# Side chains at the interface of a minibinder and a glutathione S-transferase

The target was a glutathione S-transferase from Alphaproteobacteria.

Target sequence: MALKLFIGNYNYSSWSLRPWLILRKMEVPFQTELVDLDVPGYKERLLEISPMGTVPVLDVNDERIPDSLAIAEFCAKMVPNLWPRDEVDRAEARRVTHLMHEGFDALRREAPMNLKRRTEGPMPQACLEDAATIVEMWDDLLSKHDGPYLFNEWSIADAFYAPVATRFESYGLPRSHRSDTYISELMSDGHFQDWEALAFAETHVLPDTDAVNA

Starting binder sequence: VDPTERDRRYLDMYLRAVENGFSEEILRQVQEEFARLFVLAHPEDVEPTPAGPMRFFRQMLAAYLAE

Computed backbone of the complex, before any changes:
Amino acid sequence: MALKLFIGNYNYSSWSLRPWLILRKMEVPFQTELVDLDVPGYKERLLEISPMGTVPVLDVNDERIPDSLAIAEFCAKMVPNLWPRDEVDRAEARRVTHLMHEGFDALRREAPMNLKRRTEGPMPQACLEDAATIVEMWDDLLSKHDGPYLFNEWSIADAFYAPVATRFESYGLPRSHRSDTYISELMSDGHFQDWEALAFAETHVLPDTDAVNA
Amino acid sequence: VDPTERDRRYLDMYLRAVENGFSEEILRQVQEEFARLFVLAHPEDVEPTPAGPMRFFRQMLAAYLAE
């Protein structure tokens, strides 16, 4: 089976990081093709990759799956343990994954993923409310389970919240001790660190993204 | 100067990149970013010279490897 993941820039593309981490946890060979965002012609390039005109896109033997959650569910059909084994935990993992996939618009707008960024300063109230909602949810799940991940063993839910953890670090967002430990666990993962090294070496810059709450 | 836990995470990332055979250019760019982050975290411990940040990075790495 030939796997190729089309991604956006390592420093910025939270959507691309999610399926990339999942594929890494599967320990299967895959190719990565980087599409520089916001360069002349990038939208045409994206439409060549997929009719949705977005990244990430997974190519499986010349058949393409767009959308980070669709890719995650495709991977889970091959490796069911990417979701929690317990049926109730699996349903909850899907619920919180979908919540991140569809929600937290203020967090997404005001604290976009930017792995090189380290700032501390006032953030808009709606962003802080989203962050507080996430911290409460993380604390609840982590208290119900023994950790180190949301449902004990690493799952797709952790892949979807890994980019969120980086936003807490980049923008100095408030967190509990328990959530801070979870953030540290996600960011100490070797696969995340491989992505982070590529992001730190990346020279492409998105000035509009860098300007958000700068 | 002893690495903090956050410093250790960055040093682990660098060592993992070395182990994975990242190119010399990638490793240089990673080191430059870490030197910048270390200046932000340790402003009083970094020599105020052009070489200071990279010297501090190498000192932190050496301290970590000696643990």

All structures and outcomes here came from computed models assessed at the interface, not from measurements.

## The first helix and the contacts around target Arg118

The first candidate was Arg16His, in the binder's first helix. Arg16 formed a salt bridge with target Asp194, lay against target Gly190 and hydrogen-bonded to its backbone, all close to the target's similarly charged Arg24. The variant was predicted to bind less strongly than the parent sequence, meaning the best design so far, and was dropped. His16 could not be placed reliably. Shorter and mostly neutral, histidine probably could not replace the salt bridge.

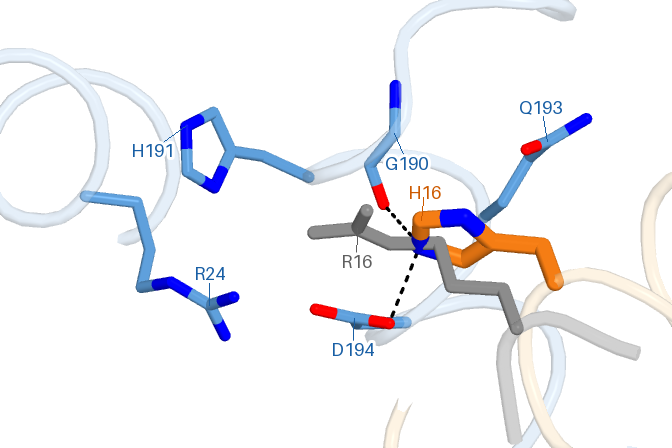
Arg16His, with the old side chain in gray, the new one in orange, and target residues including Arg24, Gly190 and Asp194 in blue. Only one of the repeated predictions is pictured each time, with dashes for its possible hydrogen bonds; the discussion ignores those that don't recur across predictions.

Leu37Lys changed a second-helix residue that rested against target Arg118 and Phe200. Placed in the parent sequence, it shifted predicted binding sharply for the worse. The model gave no dependable arrangement, but a likely problem was trading a hydrophobic contact for a positive charge beside the target's arginine.

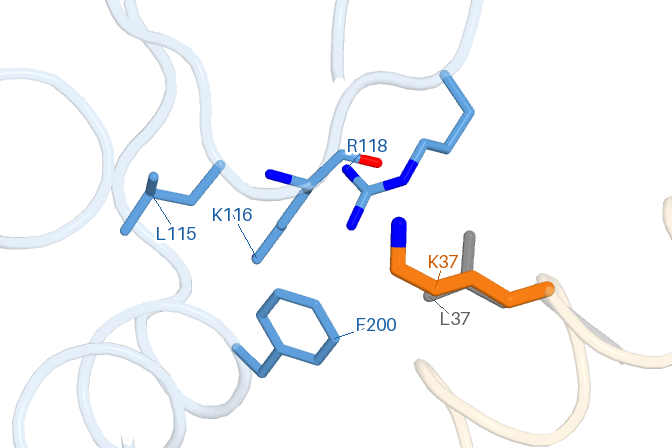
Leu37Lys, overlaid on the parent's pose beside target Leu115, Lys116, Arg118 and Phe200.

Tyr10Trp replaced a first-helix tyrosine that hydrogen-bonded to target Arg118. In the prediction, it seemed highly unfavorable to binding. The tryptophan's position was uncertain; its larger ring lacks the hydroxyl and may have been unable to keep that bond.

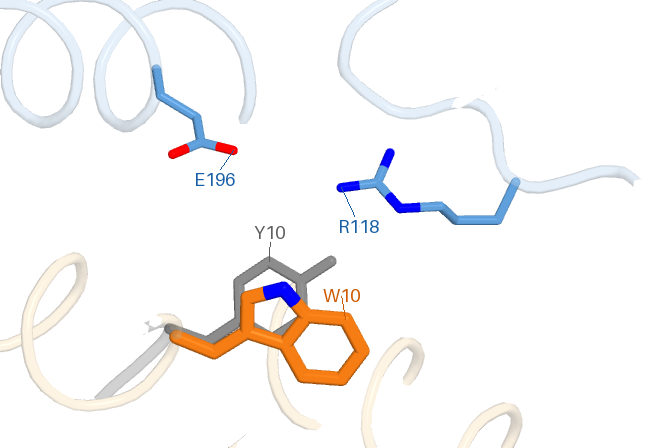
Tyr10Trp, superimposed on the parent's pose with target Arg118 and Glu196.

Tyr10Asp put an acid in place of the same partner of target Arg118. This variant was predicted to bind the target far worse, again without a trustworthy placement. Opposite charge alone was apparently not enough, and the two substitutions together suggested a need for tyrosine's particular reach, ring and hydroxyl.

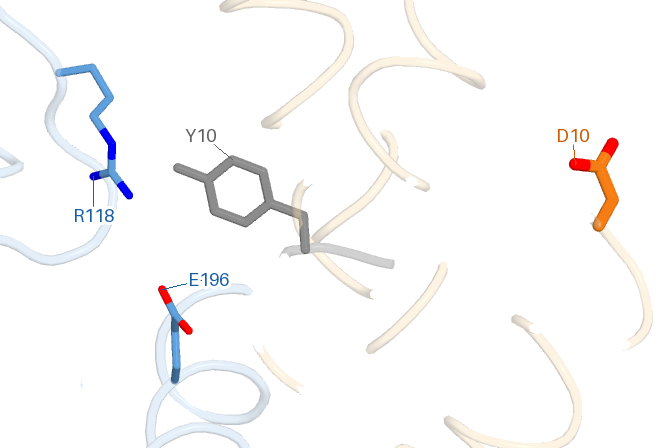
Tyr10Asp, overlaid on the parent's pose with target Arg118 and Glu196.

## Along the second helix

Gln29Arg lengthened a binder side chain that lay against target Ala201. Introducing it raised predicted binding, and the variant became the parent sequence. Arg29 kept that contact, hydrogen-bonded to the backbone of Ala201 and reached target Thr203. Its length and hydrogen-bond donors probably suited this spot, since backbone carbonyls are often available near the end of a helix.

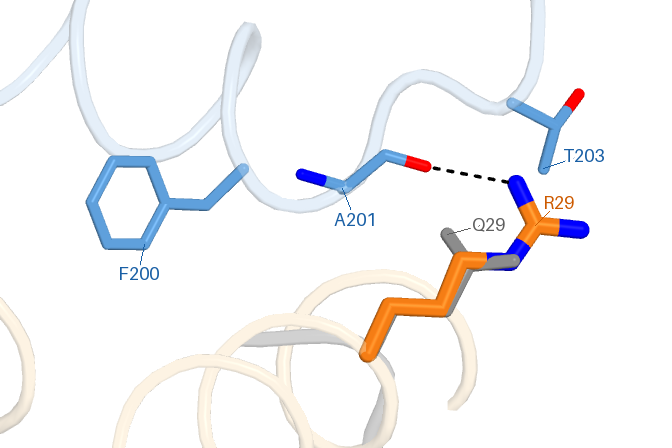
Gln29Arg beside target Phe200, Ala201 and Thr203.

Glu33Arg reversed the charge of a residue nestled against target Lys116 and Phe200. The variant showed much poorer binding in the model, and its contacts could not be assigned with confidence. Although Glu33 had no modelled salt bridge, an acid plausibly suited the neighborhood of that lysine better than another positive charge.

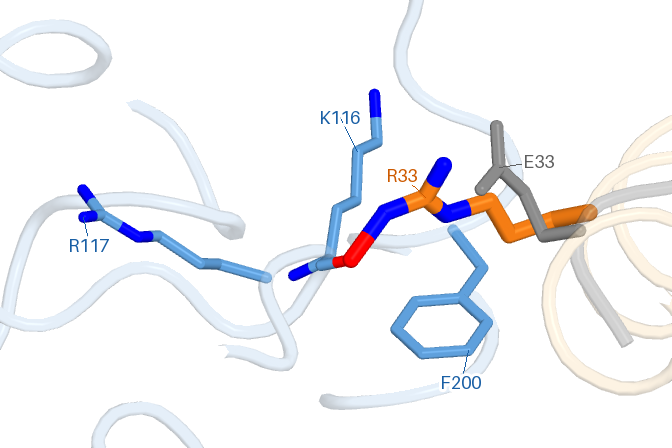
Glu33Arg with target Lys116, Arg117 and Phe200.

Farther along the helix, Leu40Met altered a residue that only grazed target Arg118. When binding was computed, the variant bound about as strongly as the parent sequence, so leucine stayed. Met40 made fuller contact with the arginine, but extra packing at this apparently peripheral spot seemed to be worth little.

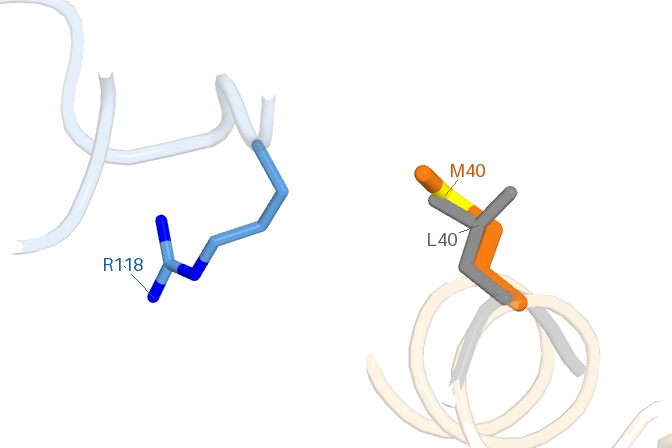
Leu40Met next to target Arg118.

Leu37Ala trimmed the side chain that leaned on target Arg118 and Phe200. It caused a large unfavorable shift in predicted binding. Ala37 held no consistent contact, and two hydrogen bonds to the target backbone disappeared: binder Arg9 to Met187, and binder Arg36 to Lys116. Taken with Leu37Lys, this suggested that hydrophobic bulk here helped seat both helices.

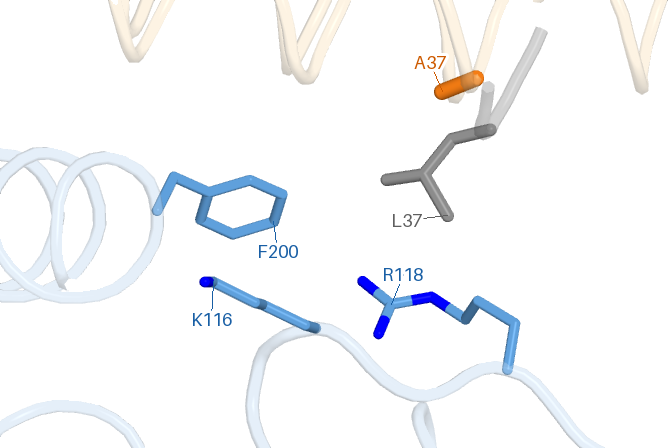
Leu37Ala with target Lys116, Arg118 and Phe200.

Glu33Pro was another mutation of the glutamate touching target Lys116 and Phe200. It appeared very unfavorable to modelled binding. Pro33 still touched both, but binder Ile26 lost target Ala201, binder Val30 lost target Ala197, and binder Arg36 lost its hydrogen bond. Proline cannot donate a backbone hydrogen bond, so it may have distorted the helix and displaced its neighbors.

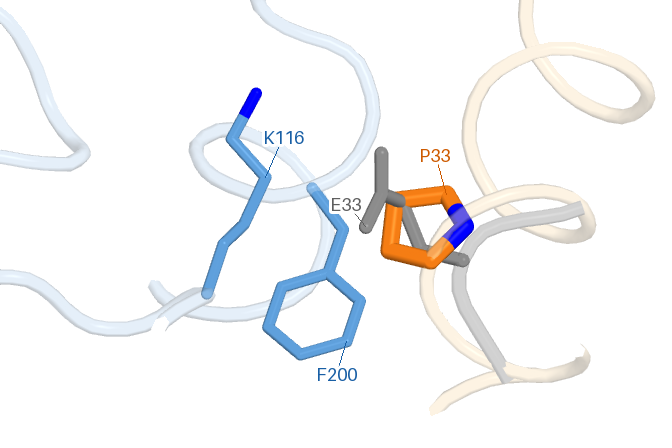
Glu33Pro against target Lys116 and Phe200.

Arg36Trp exchanged the arginine that hydrogen-bonded to the backbone of target Lys116. The variant was expected to bind the target much worse. No reliable geometry emerged, though a rigid indole seemed a poor substitute for a long, flexible donor reaching toward a target loop.

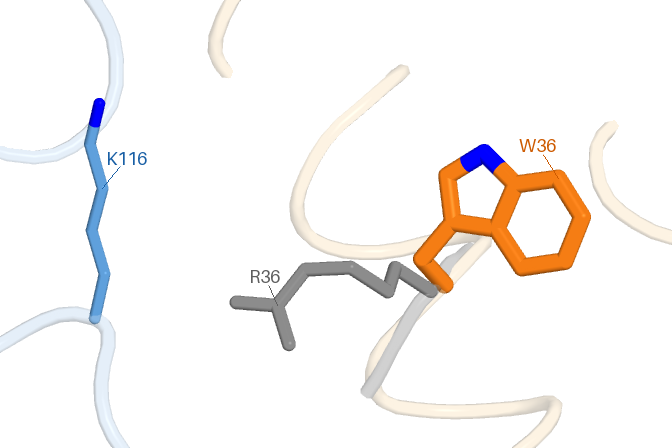
Arg36Trp near target Lys116.

## Facing target Phe200 and Ala201

Ile26Ala shortened a second-helix residue in contact with target Ala201, in a parent sequence that so far carried only Gln29Arg. Introducing it greatly raised predicted binding, and it was carried forward. Ala26 merely brushed Ala201, and binder Val30 lost its contact with target Ala197. However, binder Phe22 now reached Ala201, while target Gln193 gained packing from binder Arg16 and a backbone hydrogen bond with binder Arg9 relative to the parent. The smaller side chain may have let the rest of the binder settle more favorably.

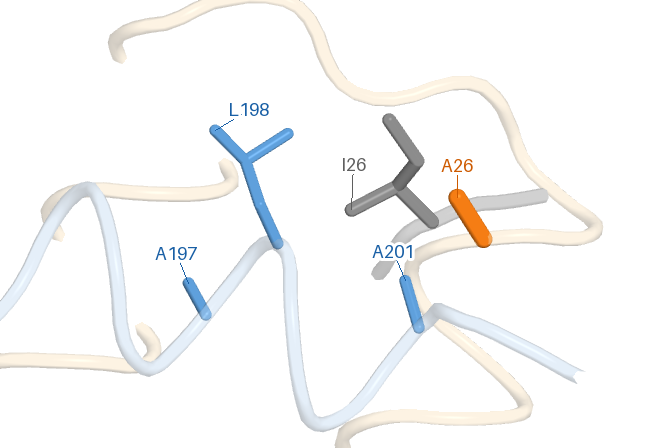
Ile26Ala facing target Ala197, Leu198 and Ala201.

Glu33Met removed the charge from the residue lying against target Lys116 and Phe200. The variant showed far poorer predicted binding than the new parent sequence. Its placement was unresolved, but methionine is close to glutamate in length, which hinted that the carboxylate mattered as well as the packing.

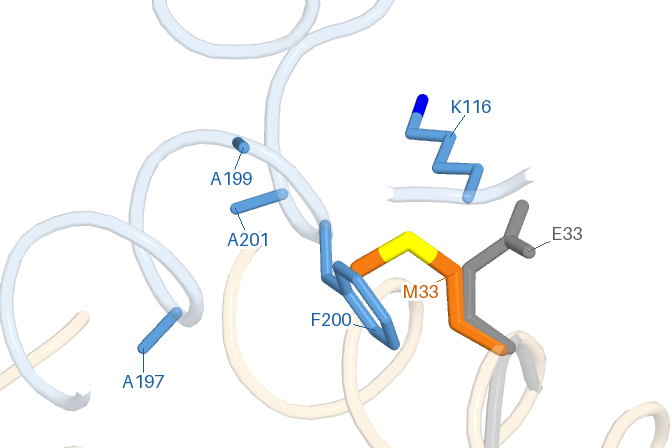
Glu33Met, superimposed on the parent's pose near target Lys116, Ala197, Phe200 and Ala201.

Arg29Leu replaced the arginine that touched target Ala201 and Thr203 and bonded to the Ala201 backbone. The variant was computed to bind far less strongly than the parent sequence. There were no dependable contacts to inspect, but leucine has neither arginine's reach nor a side-chain donor, which fitted the proposed advantage of Gln29Arg.

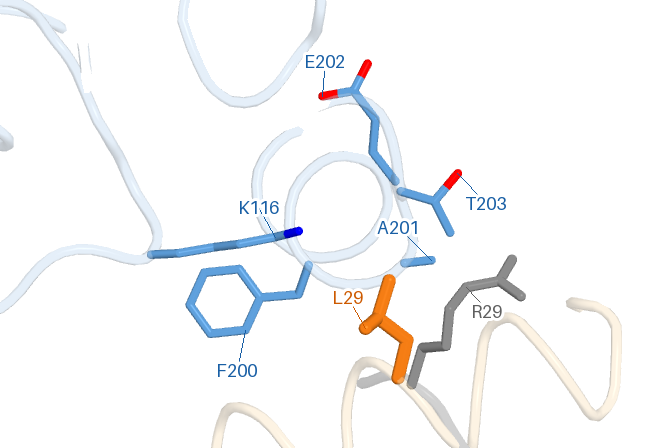
Arg29Leu, overlaid on the parent's pose near target Phe200, Ala201, Glu202 and Thr203.

Phe34Ala removed a second-helix ring that rested on target Phe200. In the parent sequence, it shifted modelled binding very unfavorably. The variant could not be positioned with confidence; a methyl group was probably too small to cover the target's aromatic side chain.

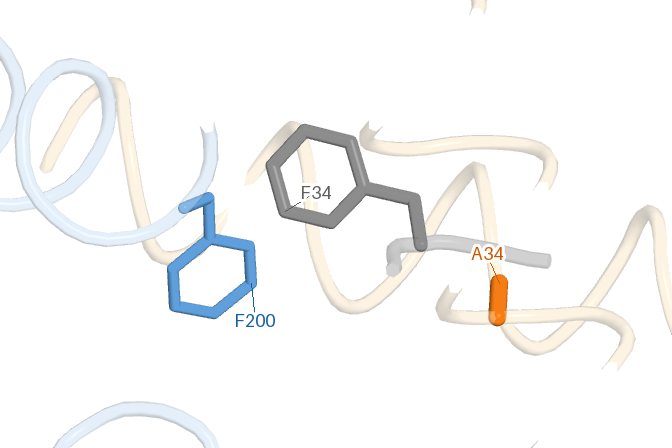
Phe34Ala, set onto the parent's pose beside target Phe200.

Glu33Arg then came up again, now with Ala26 present and Glu33 still touching target Lys116 and Phe200. The prediction made it look unfavorable to binding, though by a smaller margin than before. Arg33 kept both contacts but put its positive charge near Lys116, and binder Arg36 lost its bond to that residue's backbone. Repulsion was a plausible contributor, although the methionine and proline results suggested that simply avoiding positive charge was insufficient.

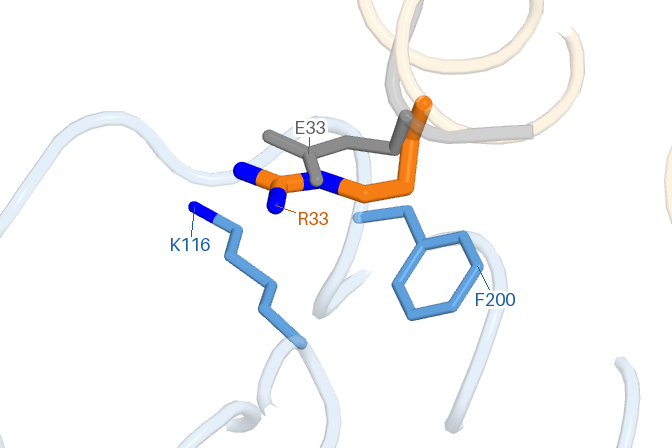
Glu33Arg beside target Lys116 and Phe200.

## The target helix from Gln193 to Ala201

Asp12Asn turned an acid into an amide at a first-helix position that scarcely reached target Gln193. The variant was predicted to bind the target better and became the parent sequence. Asn12 hydrogen-bonded to Gln193, while binder Arg9 lost its bond to the backbone of target Met187. An amide can both donate and accept hydrogen bonds, which may have made it a better partner for glutamine.

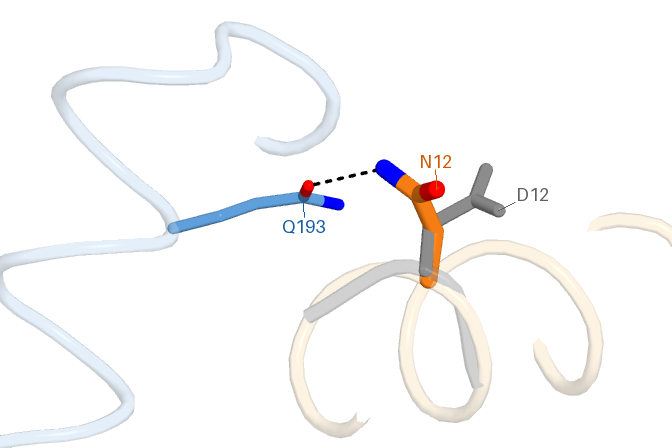
Asp12Asn next to target Gln193.

Phe22Leu changed the loop between the binder's first two helices, where the ring touched target Ala197, Leu198 and Ala201. Introducing it left predicted binding essentially intact, and phenylalanine was retained. Leu22 touched only Leu198. The contacts did not explain why the losses cost so little.

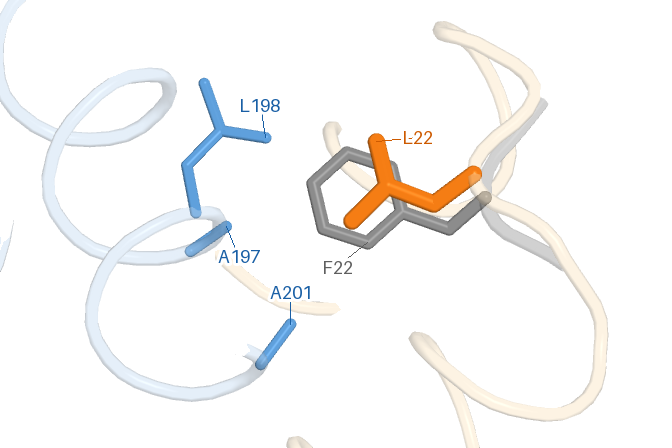
Phe22Leu with target Ala197, Leu198 and Ala201.

Phe34Ile swapped the ring lying on target Phe200 for a branched aliphatic side chain. The variant showed better predicted binding and was kept. Ile34 still met Phe200, binder Tyr10 now joined it there, and binder Arg6 gained packing against target Glu169. Given the alanine result, this position seemed to need hydrophobic bulk but not aromaticity, with isoleucine perhaps leaving more room for the first helix.

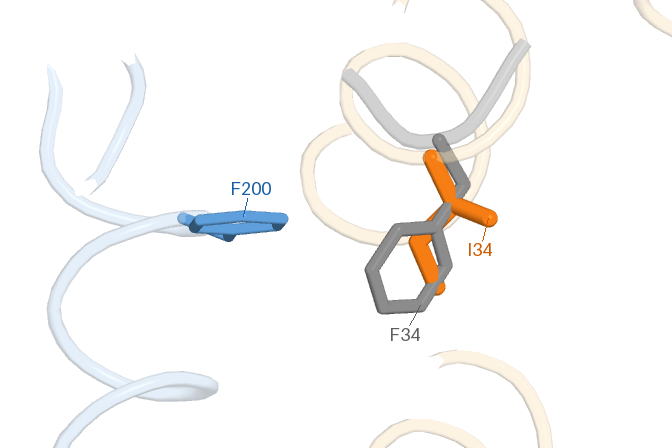
Phe34Ile against target Phe200.

## The whole interface

The best-ranked design was Asp12Asn/Ile26Ala/Gln29Arg/Phe34Ile. It was predicted to bind far better than the starting binder, and its interface was modelled with confidence.

Final binder sequence: VDPTERDRRYLNMYLRAVENGFSEEALRRVQEEIARLFVLAHPEDVEPTPAGPMRFFRQMLAAYLAE

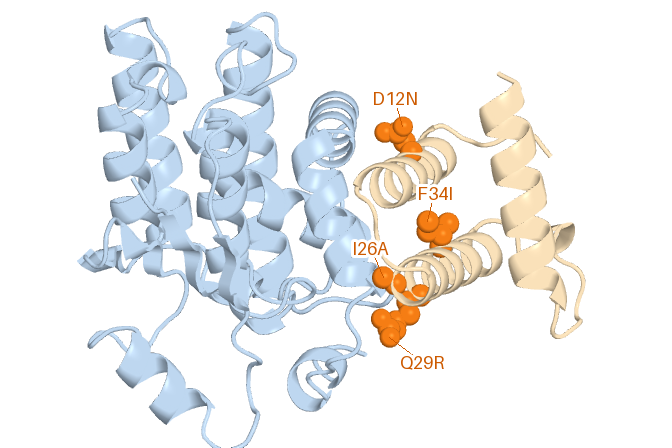
The final complex, with the target in pale blue, the binder in pale orange and the side chains that differ from the start as orange spheres.

The predictions favored a binder that surrounded target Phe200 with hydrophobic surface, supplied by Tyr10, Met13, Val30, Ile34 and Leu37. Among the residues tried, isoleucine did best at binder position 34 and leucine at 37, while alanine was very costly at both. At position 26, opposite target Ala201, alanine was strongly preferred to isoleucine. Positions 22 and 40 each tolerated another hydrophobic residue.

Around that patch, the models favored specific polar partners: binder Tyr10 for target Arg118, Asn12 for target Gln193, Arg16 for target Asp194, and Glu33 beside target Lys116. Arginines at binder positions 29 and 36 supplied long donors to the target backbone at Ala201 and Lys116. Binder Arg6 and Arg9 formed salt bridges with target Glu169, and binder Asn20 bonded to target Asp194, but like Met13 and Val30 they were never varied.

The predictions argued against positive charge at binder positions 33 and 37, proline or methionine at 33, and replacing the hydrogen-bonding side chains at 10, 16, 29 and 36 with residues lacking their reach or polar groups.